Interviewer: The site is mostly helical, with tyrosine, tryptophan, methionine and alanine set among amides and charged side chains. How does a nanobody cover the greasy parts while accommodating the polar ones?

Designer: That is the problem posed by this tetratricopeptide repeat protein from Megasphaera stantonii. Every structure and outcome here is computed, not measured.

Interviewer: The target is: MRPQNNLGYLYEMGKGVEKDEARAAALYEQAAFAGDGPAQNNLGQLYRDGRGVAQDLQQAAYWFALSAASGYTEGIKNYIHALEHGEGVRQDTQQAAYWHNMLHELEKP

The starting nanobody, numbered sequentially, is: QVQLQESGGGLVQAGGSLRLSCAASGNIRGIFITGWYRQAPGKEREFVAGILGERFTSYADSVKGRFTISRDNAKNTVYLQMNSLKPEDTAVYYCAVFVINPRGVGEDNDYWGQGTQVTVSS

Here is the predicted structure of the unmutated complex.
């Protein structure tokens, strides 16, 4: 886990620090560029919602795709949603089918 | 520019085996899924199996335990070993590649082969 992701979460939620979504995005970005799946998902959510950064659905889908490729299940769920609804990425139900089956495999007890 | 060529289809009796191959020509840059899909007459195309990298494999419930997807990077080829074939496996089988990392590849992110026929007789 990247320390920048953990610190980003504290700033996103205002835990022990004044809430600062722009700083959270910057910290998530550092960890996301280093390949941290959870940070990639968190950064994607900020882009999707326009929190700390201007809303950008294409950036959101990009970061969700990388998070999914790392095997992070929340990233996979967000990427499936983007693919099925064409949010920031061309609608692609065939690729979504792959991810649905992969998620099922990863969430097996 | 990527071209996919399937091979290995044919006619086989129920209970038999076939091995499909999907050879890619050209360079696929970035992170990508290679998958097998199939379409029977009058039905929609459905997912069969997929592989991301060398370790994230996934199968449709209808083929789990009978089909195995594998990858030979030296030959730039993905295989589908199909065992214990049933008449309901009869379909045209398509290879597909989905590029995940668009910053490393052009705007065409999906590539499909022309298909190979698999016919399973009872």
């Amino acid at each position: 886990m990247r320390p920048q992701n953990n610190l980003g979460y504290l700033y996103e939620m205002g835990k022990g620090v004044e809430k600062d979504e722009a700083r959270a995005a910057a910290l998530y970005e550092q960890a996301a560029f280093a390949g941290d799946g959870p940070a990639q998902n968190n950064l994607g959510q900020l882009y999707r919602d326009g929190r700390g950064v201007a809303q950008d659905l294409q950036q959101a889908a990009y970061w969700f795709a990388l998070s999914a490729a790392s095997g992070y299940t929340e990233g996979i769920k967000n990427y499936i949603h983007a693919l099925e609804h064409g949010e920031g990425v061309r609608q692609d139900t065939q690729q979504a089918a792959y991810w649905h089956n992969m998620l099922h495999e990863l969430e097996k007890p | 520019q990527v071209q996919l060529q399937e091979s290995g289809g044919g006619l086989v009796q129920a209970g038999g085996s076939l091995r499909l191959s999907c050879a890619a020509s050209g360079n696929i840059r970035g992170i990508f899924i290679t998958g097998w899909y199939r379409q029977a007459p009058g039905k929609e195309r459905e997912f069969v199996a997929g592989i991301l990298g060398e370790r994230f494999t996934s199968y449709a419930d209808s083929v789990k335990g009978r089909f195995t997807i594998s990858r030979d990077n030296a030959k730039n080829t993905v295989y589908l070993q199909m065992n214990s074939l049933k008449p309901e496996d009869t379909a045209v089988y398509y290879c597909a590649v989905f590029v995940i990392n668009p910053r490393g590849v052009g705007e065409d992110n999906d590539y499909w082969g022309q298909g190979t026929q698999v016919t399973v007789s009872s």

Take N101I, at a CDR3 asparagine with no steady target contact. Which is predicted to bind more tightly, this candidate or the starting design?

Designer: The starting design, by far. The candidate has no reliable pose, and the contacts don't explain why.

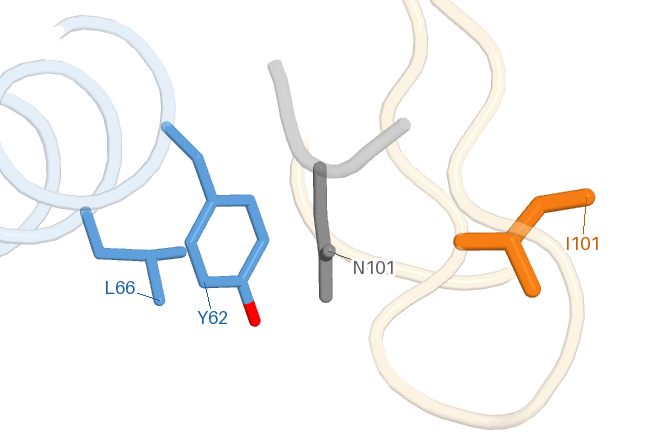
N101I overlaid on the earlier pose near target Tyr62 and Leu66, with old side chains gray, new ones orange and target residues blue. Dashes in these pictures mark polar contacts in a single prediction; a bond that most other predictions lack is treated as absent in the text.

Interviewer: Binder Ser58, in CDR2, rests against target Asn101 and Met102. Does S58N reduce predicted binding?

Designer: Yes, it does. No convincing pose emerges; the larger amide may crowd that spot.

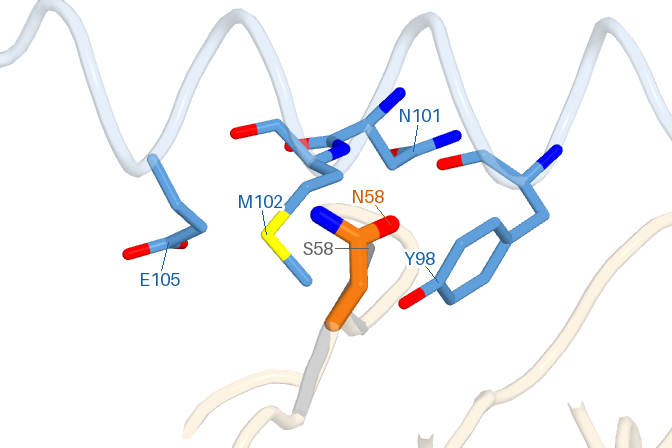
S58N overlaid on the earlier pose near target Tyr98, Asn101 and Met102.

Interviewer: Binder Leu52 meets target Ala69 and Trp99, and binder Ile100 meets target Ala65. Do L52F and I100S leave predicted binding intact?

Designer: No, they impair it severely, and the pose is uncertain. The ring may be too bulky, or serine may cover too little.

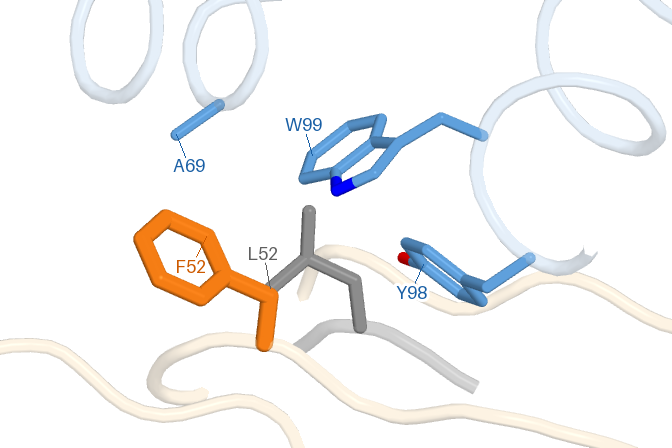
L52F beside target Ala69, Tyr98 and Trp99.

Interviewer: Now I33V, S58R and Y59H. Binder Ile33 lies against target Gln95, Tyr98 and Trp99, while binder Tyr59 grazes target Asn101, Ser58's partner. Which does the prediction favor, candidate or running best?

Designer: The running best, by a wide margin. Without a dependable pose, no single replacement can be blamed.

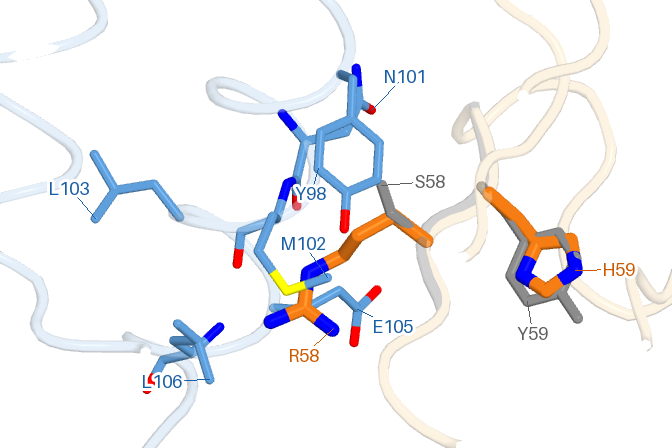
S58R and Y59H overlaid on the earlier pose near target Asn101, Met102 and Glu105.

Interviewer: I100H changes the residue on target Ala65, and R103N one with no steady partner. Do they reduce predicted binding?

Designer: Yes, sharply, leaving no trustworthy pose. Histidine, like serine, may be too polar against alanine, though neither appears alone.

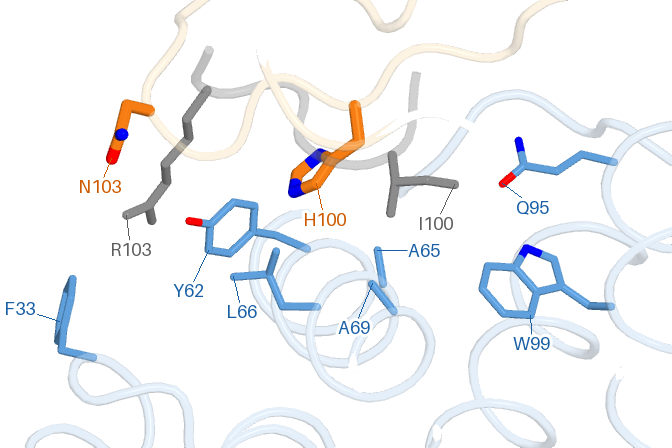
I100H and R103N overlaid on the earlier pose near target Tyr62, Ala65 and Leu66.

Interviewer: I33F and L52I alter residues that both touch target Trp99. Does predicted binding stay intact?

Designer: No, it falls steeply, with no credible pose. Both stay hydrophobic, so shape probably matters here.

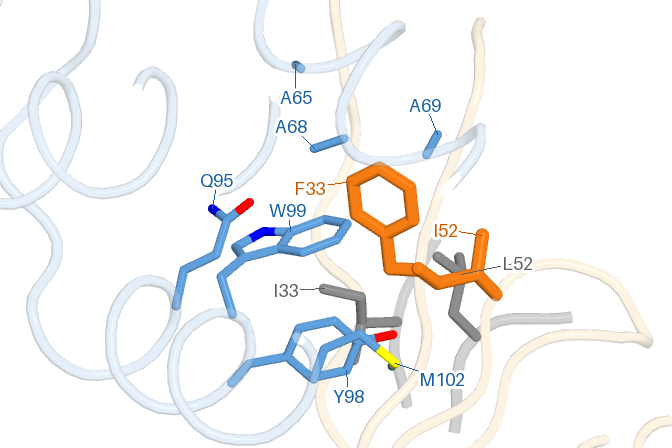
I33F and L52I near target Ala69, Tyr98 and Trp99.

Interviewer: Compare S58R alone, beside target Asn101 and Met102, with the running best. Which is expected to bind more tightly?

Designer: The running best, by far. The candidate finds no firm pose, suggesting too little room for arginine.

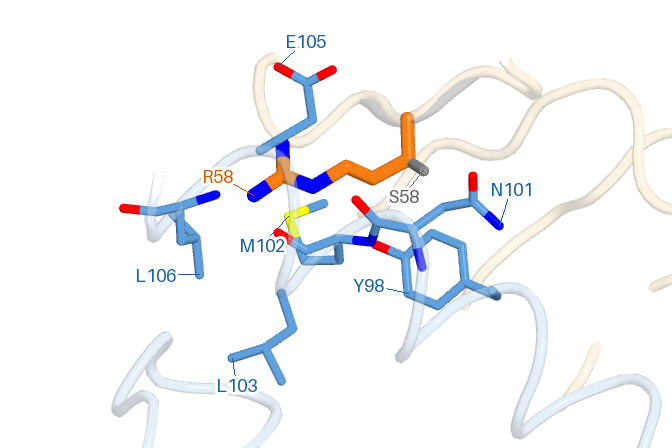
S58R overlaid on the earlier pose near target Asn101, Met102 and Glu105.

Interviewer: Take S58A at that spot, R103L at the unengaged arginine, and F98D, whose phenylalanine covers target Gln94 and Gln95. Do they reduce predicted binding?

Designer: Yes, heavily, and the pose is unresolved. I suspect swapping a ring for an acid near target Asp92, but nothing isolates that.

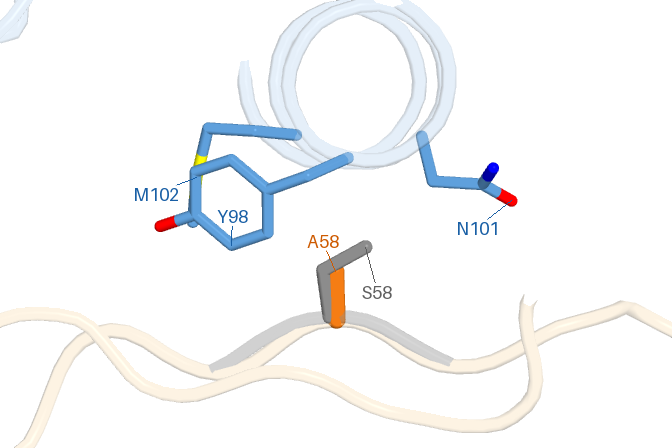
S58A overlaid on the earlier pose near target Tyr98, Asn101 and Met102.

Interviewer: Binder Asp110, in CDR3, sits close to target Asp92. Does D110T leave predicted binding intact?

Designer: Yes, and it improves it greatly. Thr110 hydrogen-bonds to Asp92, and binder Phe98 now packs there too. A neutral hydroxyl probably turns repulsion between acids into attraction. This becomes the running best.

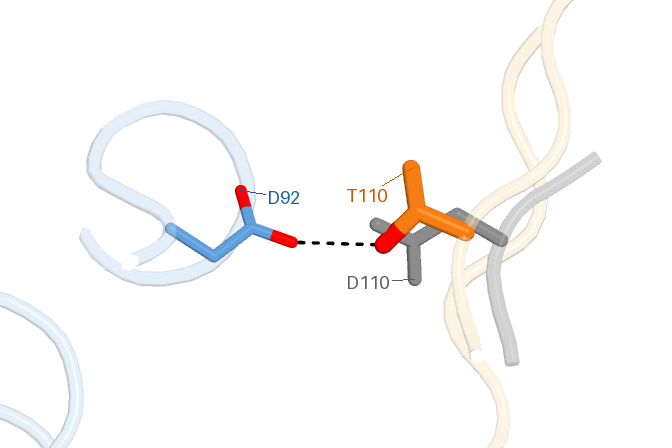
D110T beside target Asp92.

Interviewer: Consider F56L, Y59W and N101V. Binder Phe56 touches target Ser70, Gly71 and Met102, with a backbone hydrogen bond to Tyr98; the other two contribute little contact. Which design is predicted to bind more tightly?

Designer: The candidate, so all three carry forward. Leu56 keeps that bond and packs on target Ala69 and Met102, Trp59 reaches target Glu105, and Val101 brushes target Tyr62. Better packing may explain it, but the credit can't be divided, and why valine is tolerated where isoleucine isn't remains unclear.

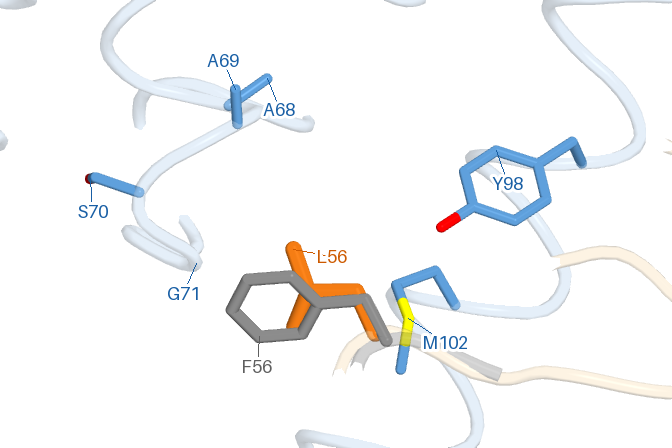
F56L near target Ala69, Tyr98 and Met102.

Interviewer: Now T57R, S58G and F98I. Binder Thr57 skims target Met102 and Glu105, Ser58 keeps its partners, and Phe98 spans target Asp92, Gln94 and Gln95. Does predicted binding drop?

Designer: Yes, greatly. Arg57 and Gly58 only graze the target, Ile98 keeps just Gln95, and Thr110 loses its hydrogen bond. New contacts elsewhere apparently cannot offset the thinner packing.

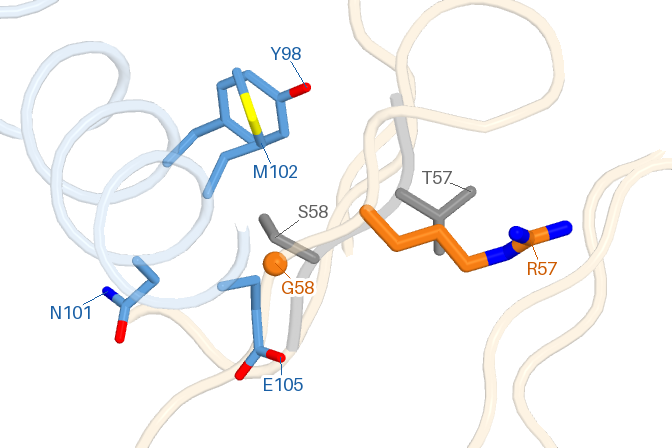
S58G and T57R near target Asn101, Met102 and Glu105.

Interviewer: L56M and S58W change neighbors that share target Met102. Does predicted binding survive intact?

Designer: No, it suffers badly. Trp58 packs widely and hydrogen-bonds to the backbone of target Tyr98, but Met56 loses its own bond to that residue, and binder Lys64 loses its salt bridge to target Glu105. The bulk may displace the surrounding interface.

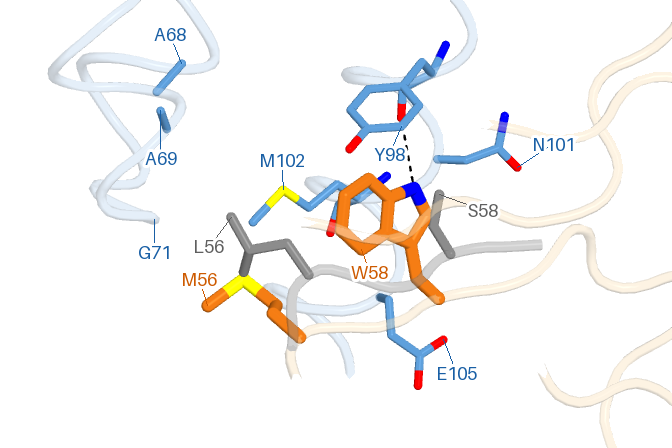
S58W and L56M near target Tyr98, Met102 and Glu105.

Interviewer: With R55K and E107D, the old arginine grazes target Ser70 and the glutamate has no steady partner. Which design does the prediction prefer?

Designer: Neither; they look equivalent. Both replacements keep their charge and make no steady contact, so probably little changes. The running best stays.

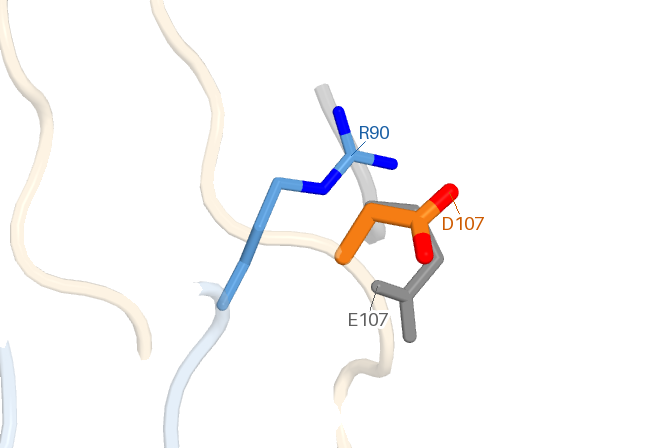
E107D near target Arg90.

Interviewer: T57V alters the threonine skimming target Met102 and Glu105, and F98M the ring over target Asp92, Gln94 and Gln95. Do they reduce predicted binding?

Designer: Yes. Val57 still only skims, and Met98 retains just Gln95, although binder Asp108 gains contact with target Arg90. A flat ring seems to cover this polar patch better.

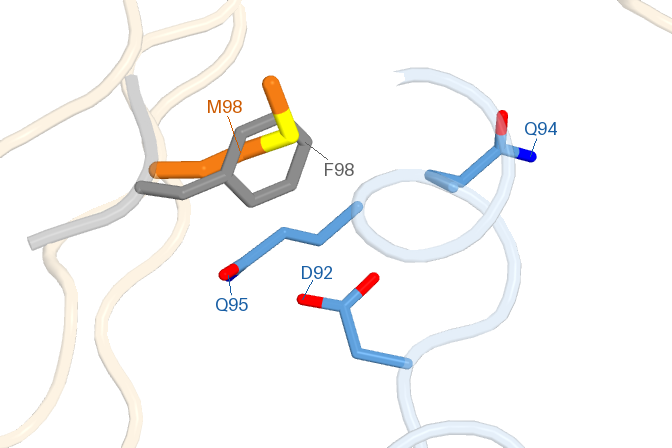
F98M beside target Asp92, Gln94 and Gln95.

Interviewer: S58A changes the serine on target Asn101 and Met102, and W59Y the tryptophan on target Glu105. Is predicted binding intact?

Designer: Yes, and it improves, so both carry forward. Ala58 adds packing on target Tyr98, Tyr59 merely brushes target Asn101, and binder Arg103 takes over target Tyr62 from Pro102. A methyl plausibly fills the space without crowding, though the reversal at 59 may contribute.

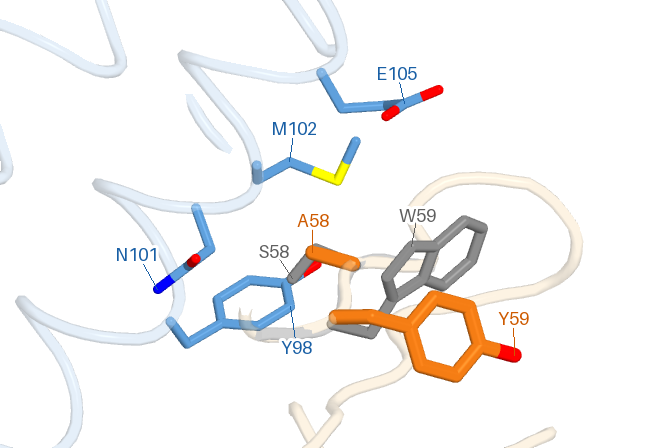
S58A and W59Y near target Tyr98, Asn101, Met102 and Glu105.

Interviewer: Take R55Q, L56G and G104L. Binder Arg55 now hydrogen-bonds to target Ser70's backbone, Leu56 holds target Ala69, Gly71, Tyr98 and Met102, and Gly104 has no steady partner. Which design is expected to bind more tightly?

Designer: The running best, by far. The pose shifts, with Gln55 hydrogen-bonding to target Arg90, Asp92 and Gln95, while Gly56 and Leu104 make no lasting contact. Removing Leu56 may release an anchor.

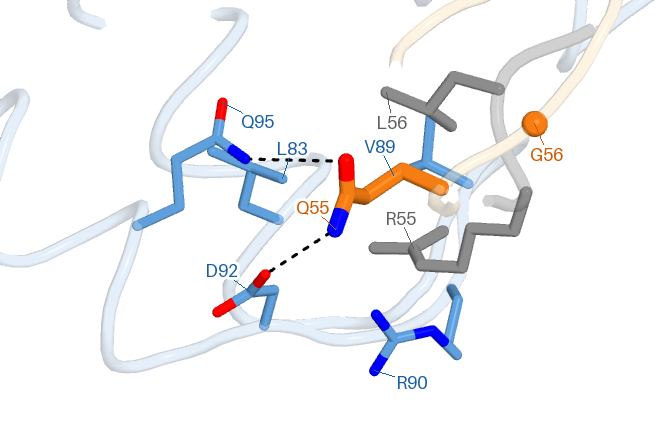
R55Q and L56G, with the old binder overlaid on the new pose, near target Arg90, Asp92 and Gln95.

Interviewer: Binder Pro102 just brushes target Tyr62, and Gly106 has no steady contact. Do P102I and G106S reduce predicted binding?

Designer: No, it holds about level, and the running best stays. Binder Val101 gains target Leu66, but neither new residue engages, suggesting these positions are peripheral.

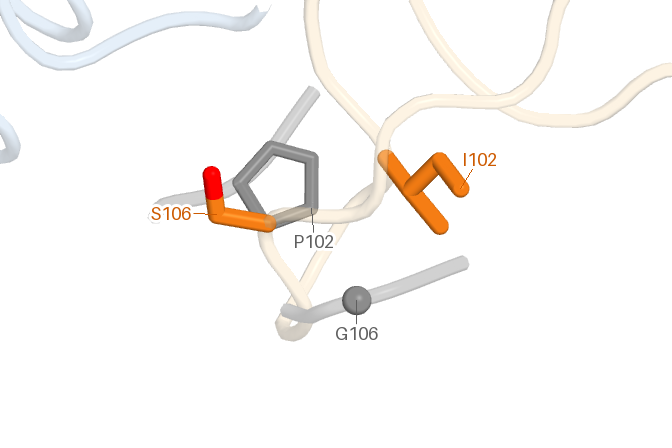
P102I and G106S, with the old binder overlaid on the new pose and no target residue close enough to draw.

Interviewer: Which design is best overall?

Designer: The one with F56L, S58A, N101V and D110T, predicted to bind far better than the start, with a confident interface: QVQLQESGGGLVQAGGSLRLSCAASGNIRGIFITGWYRQAPGKEREFVAGILGERLTAYADSVKGRFTISRDNAKNTVYLQMNSLKPEDTAVYYCAVFVIVPRGVGEDNTYWGQGTQVTVSS

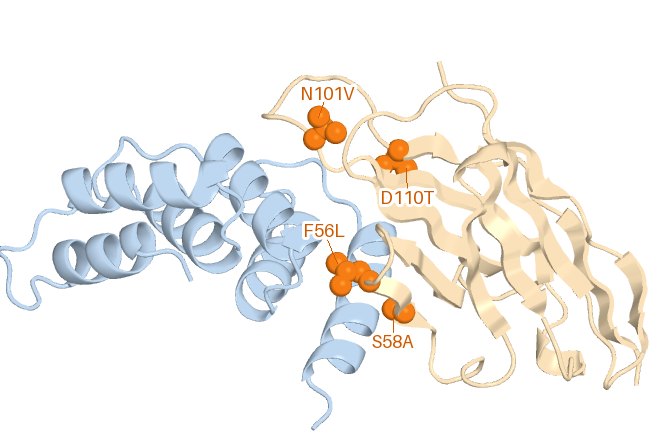
The final complex, target pale blue and binder pale orange, with side chains that differ from the start as orange spheres.

Interviewer: What does this target want from a binder?

Designer: The predictions favor aliphatic Ile33, Leu52, Leu56 and Ile100 over the target's Ala65, Ala69, Tyr98, Trp99 and Met102, with a small alanine at binder position 58. They favor a ring at binder position 98 across target Asp92, Gln94 and Gln95 and, most clearly, a neutral hydroxyl at 110 facing Asp92. Framework Tyr37, Phe47 and Trp112 add packing, while binder Lys64 and Asp108 form salt bridges with target Glu105 and Arg90.

They disfavor an acid facing Asp92, bulk at binder position 58 and isoleucine at 101. Glycine at 56 or 58 and reshaping at 33, 52, 98 or 100 also look unfavorable, though those changes appear only in combinations.